An arginine sits midway along the helical surface at the heart of this story, offering a binder both a positive charge to pair with and a long carbon stem to lean on. It belongs to a ribosome-associated protein from Paucidesulfovibrio, and the starting design against it was a helical minibinder of 77 residues.

The target sequence: MDDTLFSKSRSQKKRDSKELQAMGEQLAALTREELRPLDLPVDLLTALDELRTLSKHEAKRRQAQFVGKLMRGIDPEPIRDFLSSRGQAKAEADSAFHEVERLREKLLQGEDAPLDAFFDAHPQADRQHLRQLVRNARLELAKGKPPKNSRALFRALRETMQNQD

The starting binder: MTREEAIRLIEELIERYRELAAGEVDEEVNEEASRVLYEANMAARRNGLDVEEVRRPLQDANRRLFRKLDELIARLR

Predicted starting complex, target first:
């Protein structure tokens, strides 16, 4: 009996089962639309939907184990690649989010120079619209009103940065 | 709506914007000015007109409106 083969098989099986359950839990954090590129089996998608909506700890645990079991029937490598690339994309999006937030904060404090620098970096920006949003956001802040224009300013800045292409 | 009808509407909205910017500017006037400008831009886009043809004749009115807004903001805080 080859002890090396048996040890690898047992160790690999345990590691693979734990990884599959963890991947299933990561997939349950995503909506069906977000999962669409993976072309997952319908029974797995249904099980992920149930896991996503369960609130009781023990029911969630049992459902997560069931999802992991269903995942044994599919190739895990496309899922691993998908989740890895989303983790990198999320980190990049969080950095861009913080950049936009810092710019908006400076503009709300009354600084105009950051907006001029933004226009230099983004020549297709809608300058009149952004200048108006900045003033409307400053006005609503000064009057203690809900941040309607401040939120619109954030979205407009982010959209301008995303539409460079 | 015809292209000529859209141009007339936009010209009316431009003149309305100028009137709002020329008078006293409070929050209510600014909200109306923002609405009027939005309507002019949308009318241009829906009828295949260059949005810059709306904005160019408004440059002076925009400077006046923004200066008055900056003064209003400074008085509040």
């Amino acid at each position: 009996m080859d002890d090396t083969l048996f040890s690898k098989s047992r160790s690999q099986k345990k590691r693979d089962s734990k990884e599959l359950q963890a991947m299933g839990e990561q997939l349950a954090a995503l909506t069906r639309e977000e999962l669409r590129p993976l072309d997952l089996p319908v029974d797995l998608l249904t099980a992920l939907d149930e896991l996503r909506t369960l609130s009781k700890h023990e029911a969630k645990r049992r459902q997560a184990q069931f999802v992991g079991k269903l995942m044994r029937g599919i190739d895990p490598e496309p899922i691993r690649d998908f989740l890895s690339s989303r983790g990198q994309a999320k980190a990049e999006a969080d950095s861009a989010f913080h950049e936009v937030e810092r710019l908006r904060e400076k503009l709300l404090q009354g600084e105009d120079a950051p907006l001029d620098a933004f226009f230099d970096a983004h020549p297709q920006a809608d300058r009149q619209h952004l200048r108006q949003l900045v003033r409307n956001a400053r006005l609503e802040l000064a009057k203690g009103k809900p941040p309607k224009n401040s939120r619109a300013l954030f979205r407009a800045l982010r959209e301008t940065m995303q539409n460079q292409d | 709506m015809t292209r000529e009808e859209a141009i007339r509407l936009i010209e009316e909205l431009i003149e309305r914007y100028r009137e709002l910017a020329a008078g006293e500017v409070d929050e209510e006037v600014n909200e109306e000015a923002s609405r009027v400008l939005y309507e002019a831009n949308m009318a241009a886009r829906r009828n295949g007109l260059d949005v810059e043809e709306v904005r160019r004749p408004l440059q002076d009115a925009n400077r006046r409106l923004f200066r008055k807004l900056d003064e209003l903001i400074a008085r509040l805080r």

Every structure and outcome here was computed by a structural model, so the effects are plausible but untested. The arginine is Arg135, and like every target residue mentioned, it is numbered above 100. Lower numbers belong to the binder.

## Variant 1: E27Q and R77M

E27Q and R77M were checked in silico, and the pair looked like a downgrade. Glu27, on the binder's second helix, had formed salt bridges with target Lys143 and Lys145, while terminal Arg77 had no lasting contact. The variant could not be placed reliably on the target. Losing the negative charge was the likelier cause, though the changes came together.

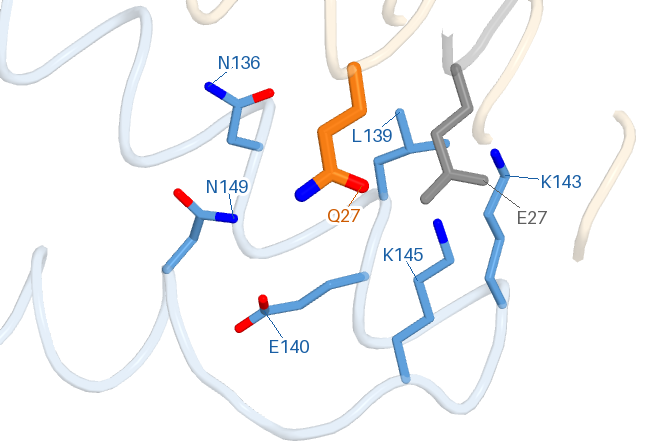
E27Q near target Leu139, Lys143 and Lys145, with the old side chain in gray, the new one in orange and target residues in blue. Each close-up shows one of several predicted models, with close polar atoms joined by dashes; a bond that most other predictions lack is treated as absent in the text.

## Variant 2: Y17L

Y17L was evaluated next, and was predicted to bind far more weakly than the running best. Tyr17, on the first helix, had only grazed target Gln132, and leucine left the docking uncertain. So faint a contact hardly explained the loss; perhaps the ring supported the binder's own fold.

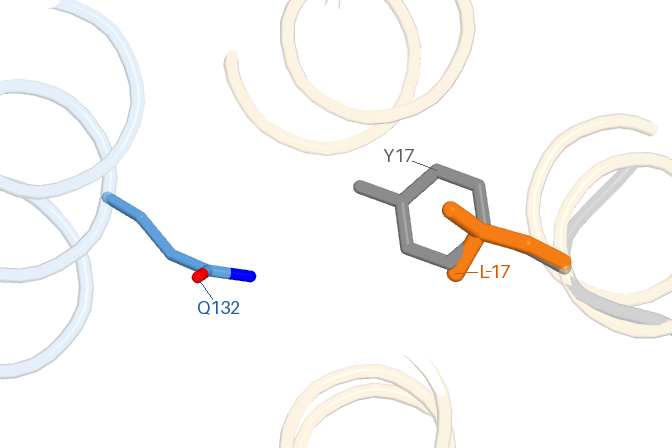
Y17L beside target Gln132.

## Variant 3: F66Q

For F66Q, the computed call on binding was unfavorable. Phe66, on the third helix, had rested against target Arg131, Gln132 and Arg135. Glutamine kept touching Arg135 and hydrogen-bonded to it and Gln132, but gave up the other packing. Neutral hydrogen bonds apparently did not repay the lost nonpolar contact.

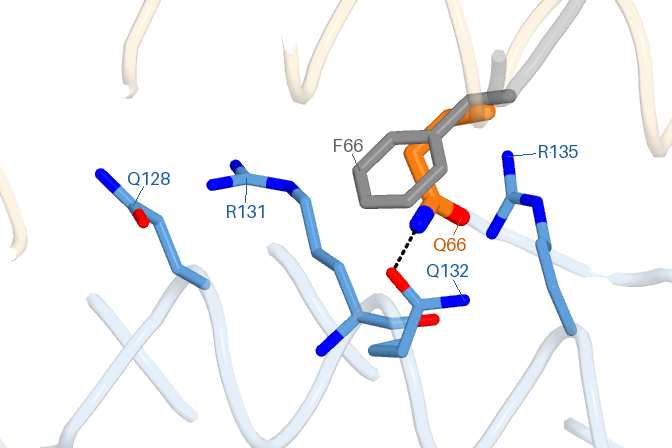
F66Q among target Arg131, Gln132 and Arg135.

## Variant 4: L37R and L69Q

With L37R and L69Q in place, predicted binding was far weaker than for the running best. Leu37 had brushed target Gln128 and Gln132, Leu69 had leaned on Arg135, and no dependable complex emerged without them. Both changes made a greasy side chain polar, and either could have been responsible.

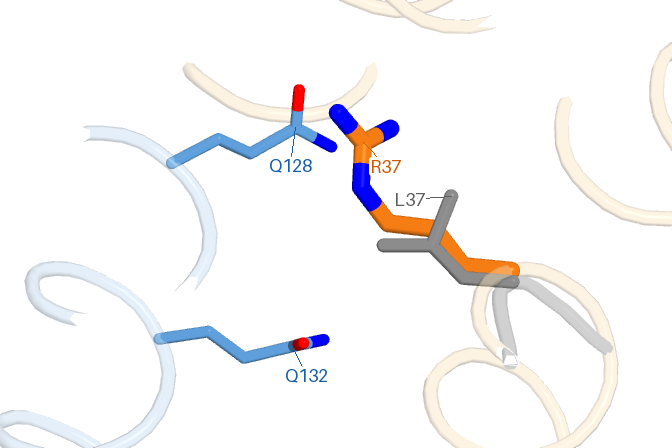
L37R near target Gln128 and Gln132.

## Variant 5: R77A

Checked in silico, R77A looked like a wash. Neither arginine nor alanine held on to the target from the binder's tip, so there was probably little to lose. The starting design remained the running best.

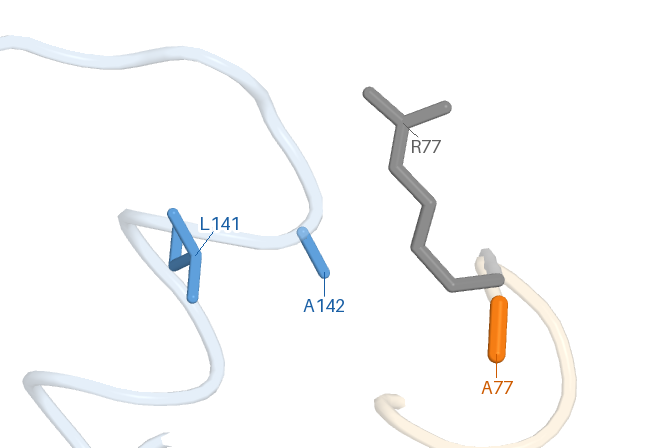
R77A with target Leu141 and Ala142.

## Variant 6: L37R and D70N

Evaluated together, L37R and D70N gave a binder expected to hold much more weakly than the running best. Asparagine removed the charge behind Asp70's salt bridge to target Arg135, while arginine again replaced Leu37 near an already positive surface. The model found no convincing arrangement, and the blame could not be divided.

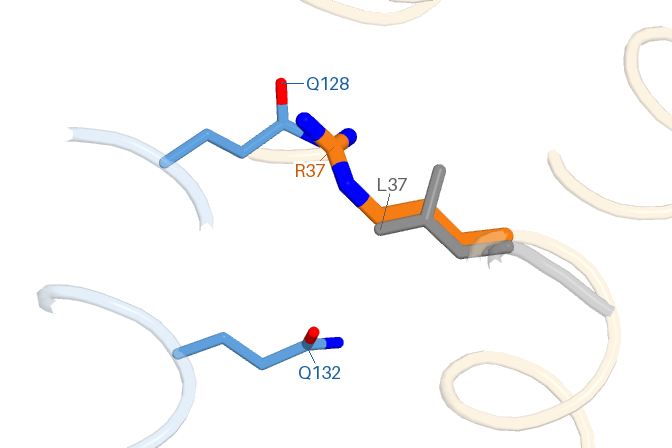
L37R beside target Gln128 and Gln132.

## Variant 7: I73Q and R77Y

I73Q and R77Y were assessed as a pair, and the prediction was strongly unfavorable. Ile73 had nestled against target Arg138 and Leu139, and the variant's position on the target became uncertain. Since Arg77 had been dispensable, suspicion fell on the polar glutamine in a nonpolar contact, though the bulky tyrosine could have contributed.

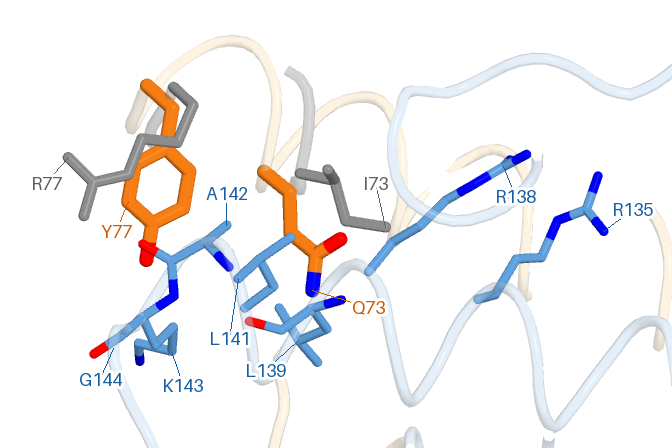
I73Q and R77Y near target Arg138, Leu139 and Ala142.

## Variant 8: N41G and F66M

With N41G and F66M in place, modelled binding was stronger than for the running best. Position 41 had no stable target contact before or after. Met66 covered target Arg131, Gln132 and Arg135 as phenylalanine had, and binder Ser34 and Leu37 now pressed against Gln132. Flexible methionine may have let the helices settle closer, but neither change was tested alone. Both were carried forward.

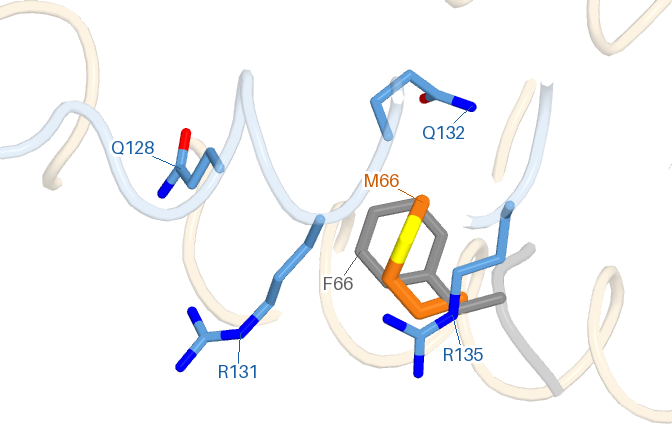
F66M among target Arg131, Gln132 and Arg135.

## Variant 9: N30G

N30G was checked in silico and looked like a major upgrade. Asn30, on the second helix, had hydrogen-bonded to target Gln132 and Asn136, whereas glycine bonded to Asn136 through its backbone. Binder Glu31 gained a salt bridge to Lys148 and a hydrogen bond to Asn149, although Ser34 lost its bond to Gln132 and Arg55 let go of Gln128.

Glycine usually destabilizes a helix, but here removing the side chain seemed to allow a closer approach. This variant became the running best.

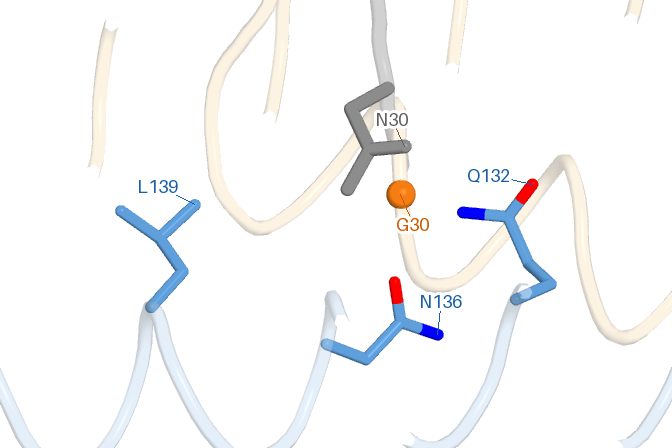
N30G facing target Gln132, Asn136 and Leu139.

## Variant 10: L69R

On evaluation, L69R was predicted to bind far more weakly than the running best. Arginine still lay against target Arg135, as leucine had, and added hydrogen bonds to Asn136 and the Gln132 backbone. Crowding a positive charge against Arg135 probably cost more than those bonds returned.

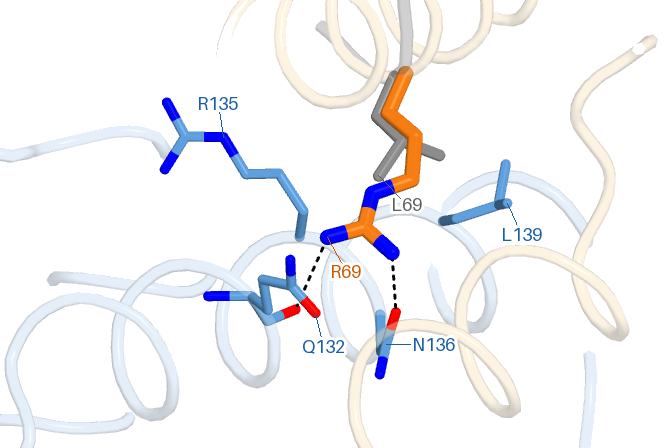
L69R among target Gln132, Arg135 and Asn136.

## Variant 11: R77E

For R77E, the computed call was neutral. In the running best, Arg77 sat near the similarly charged target Arg138. Glutamate removed that pairing but found no lasting partner, suggesting that the repulsion had mattered little. The change was not kept.

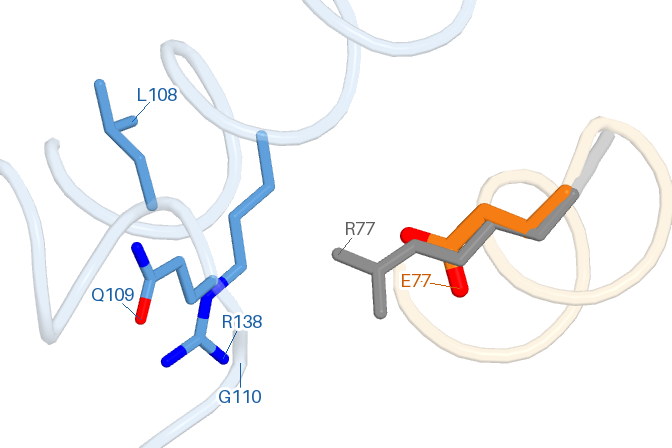
R77E with target Gln109 and Arg138.

## Variant 12: R45N and M66Y

With R45N and M66Y in place, expected binding fell far below that of the running best. Arg45 had formed a salt bridge with target Asp126, and Met66 had rested on Gln132 and Arg135. The variant gave no trustworthy complex. The lost charge, the rigid tyrosine or both could have been at fault.

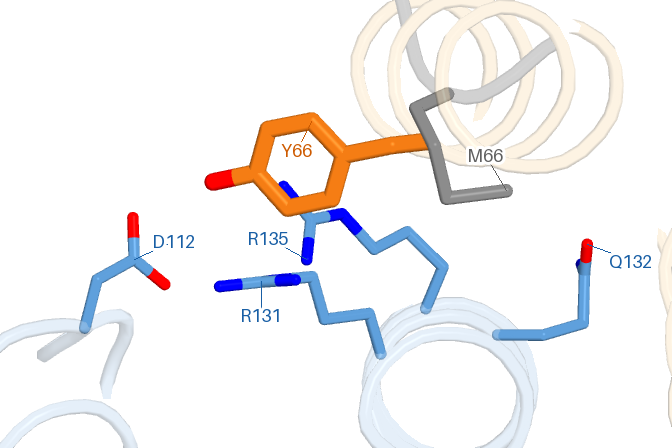
M66Y near target Arg131, Gln132 and Arg135.

## Variant 13: L72I

In silico, L72I looked like a wash. Leu72 had sat against target Leu139, which isoleucine only skimmed. This third-helix position apparently tolerated a different nonpolar shape, and the running best stood.

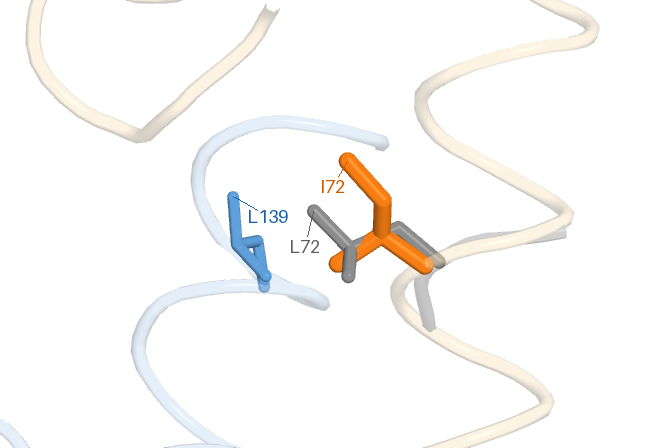
L72I beside target Leu139.

## Variant 14: D70H

D70H was evaluated, and its predicted binding was much weaker than that of the running best. Asp70's salt bridge to target Arg135 gave way to a glancing touch from histidine, and binder Gln59 lost its hydrogen bond to Gln128. This lone change suggested that the negative charge was important, consistent with the earlier variant containing D70N.

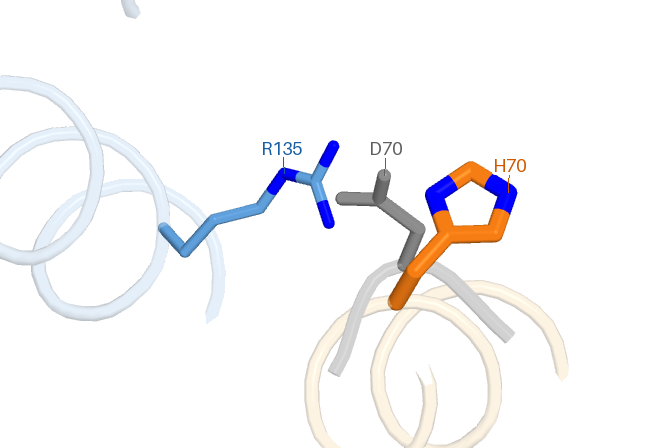
D70H beside target Arg135.

## Variant 15: E27D

For E27D, the predicted effect on binding was neutral. The shorter aspartate stopped packing against target Lys143 but kept the salt bridge to it, still touched Leu139 and also paired with Lys145. Charge seemed to matter more than length here. Glu27 was retained.

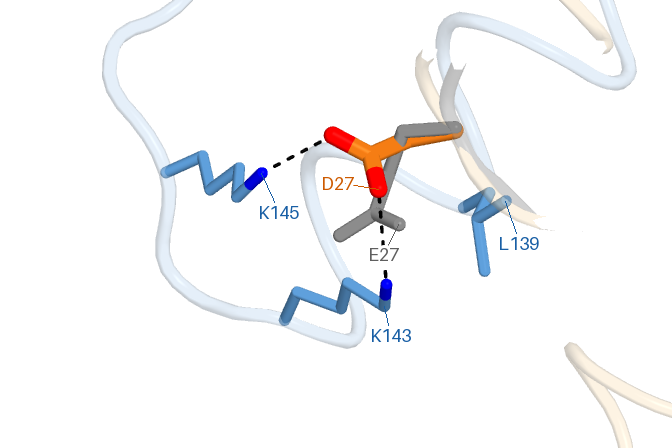
E27D near target Leu139, Lys143 and Lys145.

## Variant 16: G30D

With G30D in place, computed binding was far weaker than for the running best. Gly30 had offered its backbone to target Asn136, and with aspartate the model could not settle on a complex. Asparagine had also trailed glycine, so this spot likely had little room for a side chain.

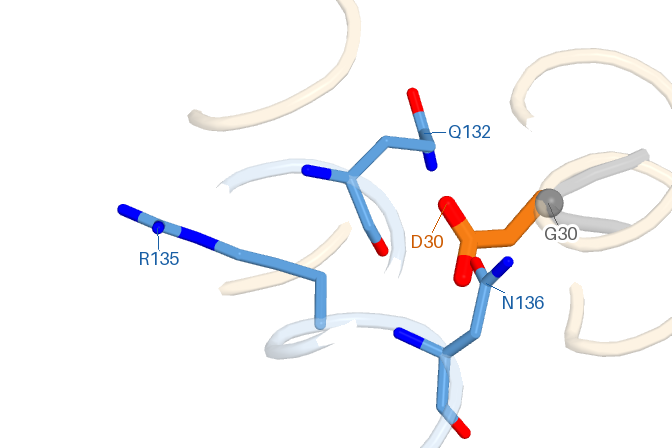
G30D facing target Gln132, Arg135 and Asn136.

## Variant 17: M66E and R77Q

Checked in silico, M66E with R77Q looked like a wash. Glu66 traded methionine's packing on target Gln132 for salt bridges with Arg131 and Arg135, while Gln77 engaged nothing consistently. Elsewhere, binder Arg45 lost its salt bridge to Asp126. Charge pairing may have compensated at position 66 in a way neutral glutamine had not. Neither change was kept.

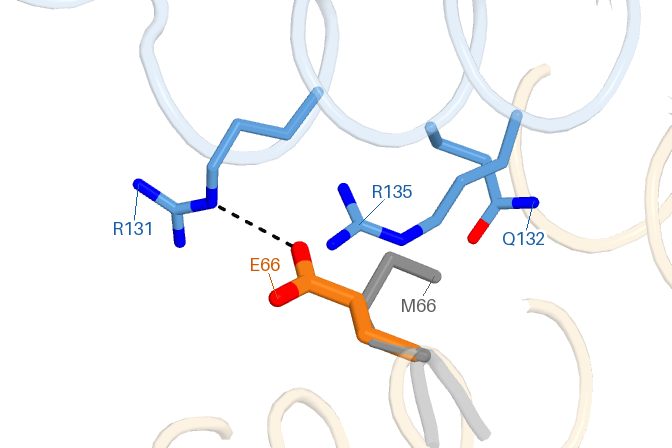
M66E among target Arg131, Gln132 and Arg135.

## What the target wants

The best design overall was variant 9, carrying N30G, N41G and F66M. It was predicted to bind far better than the start, with a confidently modelled interface.

Its sequence: MTREEAIRLIEELIERYRELAAGEVDEEVGEEASRVLYEAGMAARRNGLDVEEVRRPLQDANRRLMRKLDELIARLR

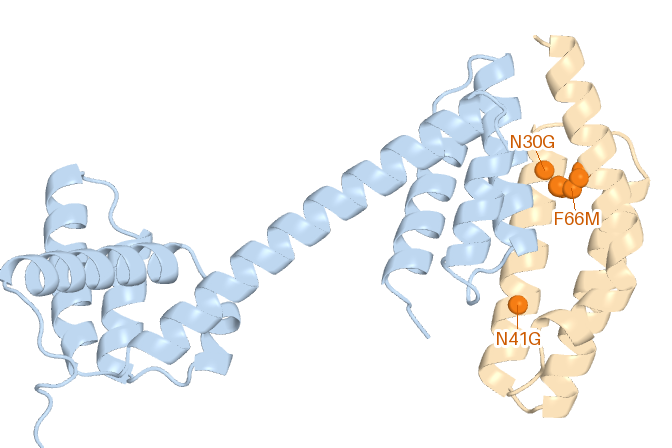
The final complex, with the target in pale blue, the binder in pale orange and side chains that differ from the start as orange spheres.

The predictions favored surrounding target Arg135 with nonpolar Leu69 and Met66 and pairing its charge with Asp70. Glutamate was a plausible alternative at 66. Further along the binder's third helix, Leu72, Ile73 and Leu76 covered the patch around target Leu139 and Ala142, with isoleucine also acceptable at 72.

On the second helix, the clearest preference was glycine at 30, its backbone meeting target Asn136. Acids at 27 and 31 matched the target's lysines, while binder Arg45 and Arg55 paired with Asp126. Tyr17 was worth preserving, and position 77 accepted alanine or glutamate without benefit.

The predictions argued against asparagine or aspartate at 30, a positive charge at 69, losing the acid at 70 and glutamine at 66. Arginine at 37, glutamine at 27, 69 or 73, asparagine at 45 and tyrosine at 66 were also suspect, though each was only seen alongside another change.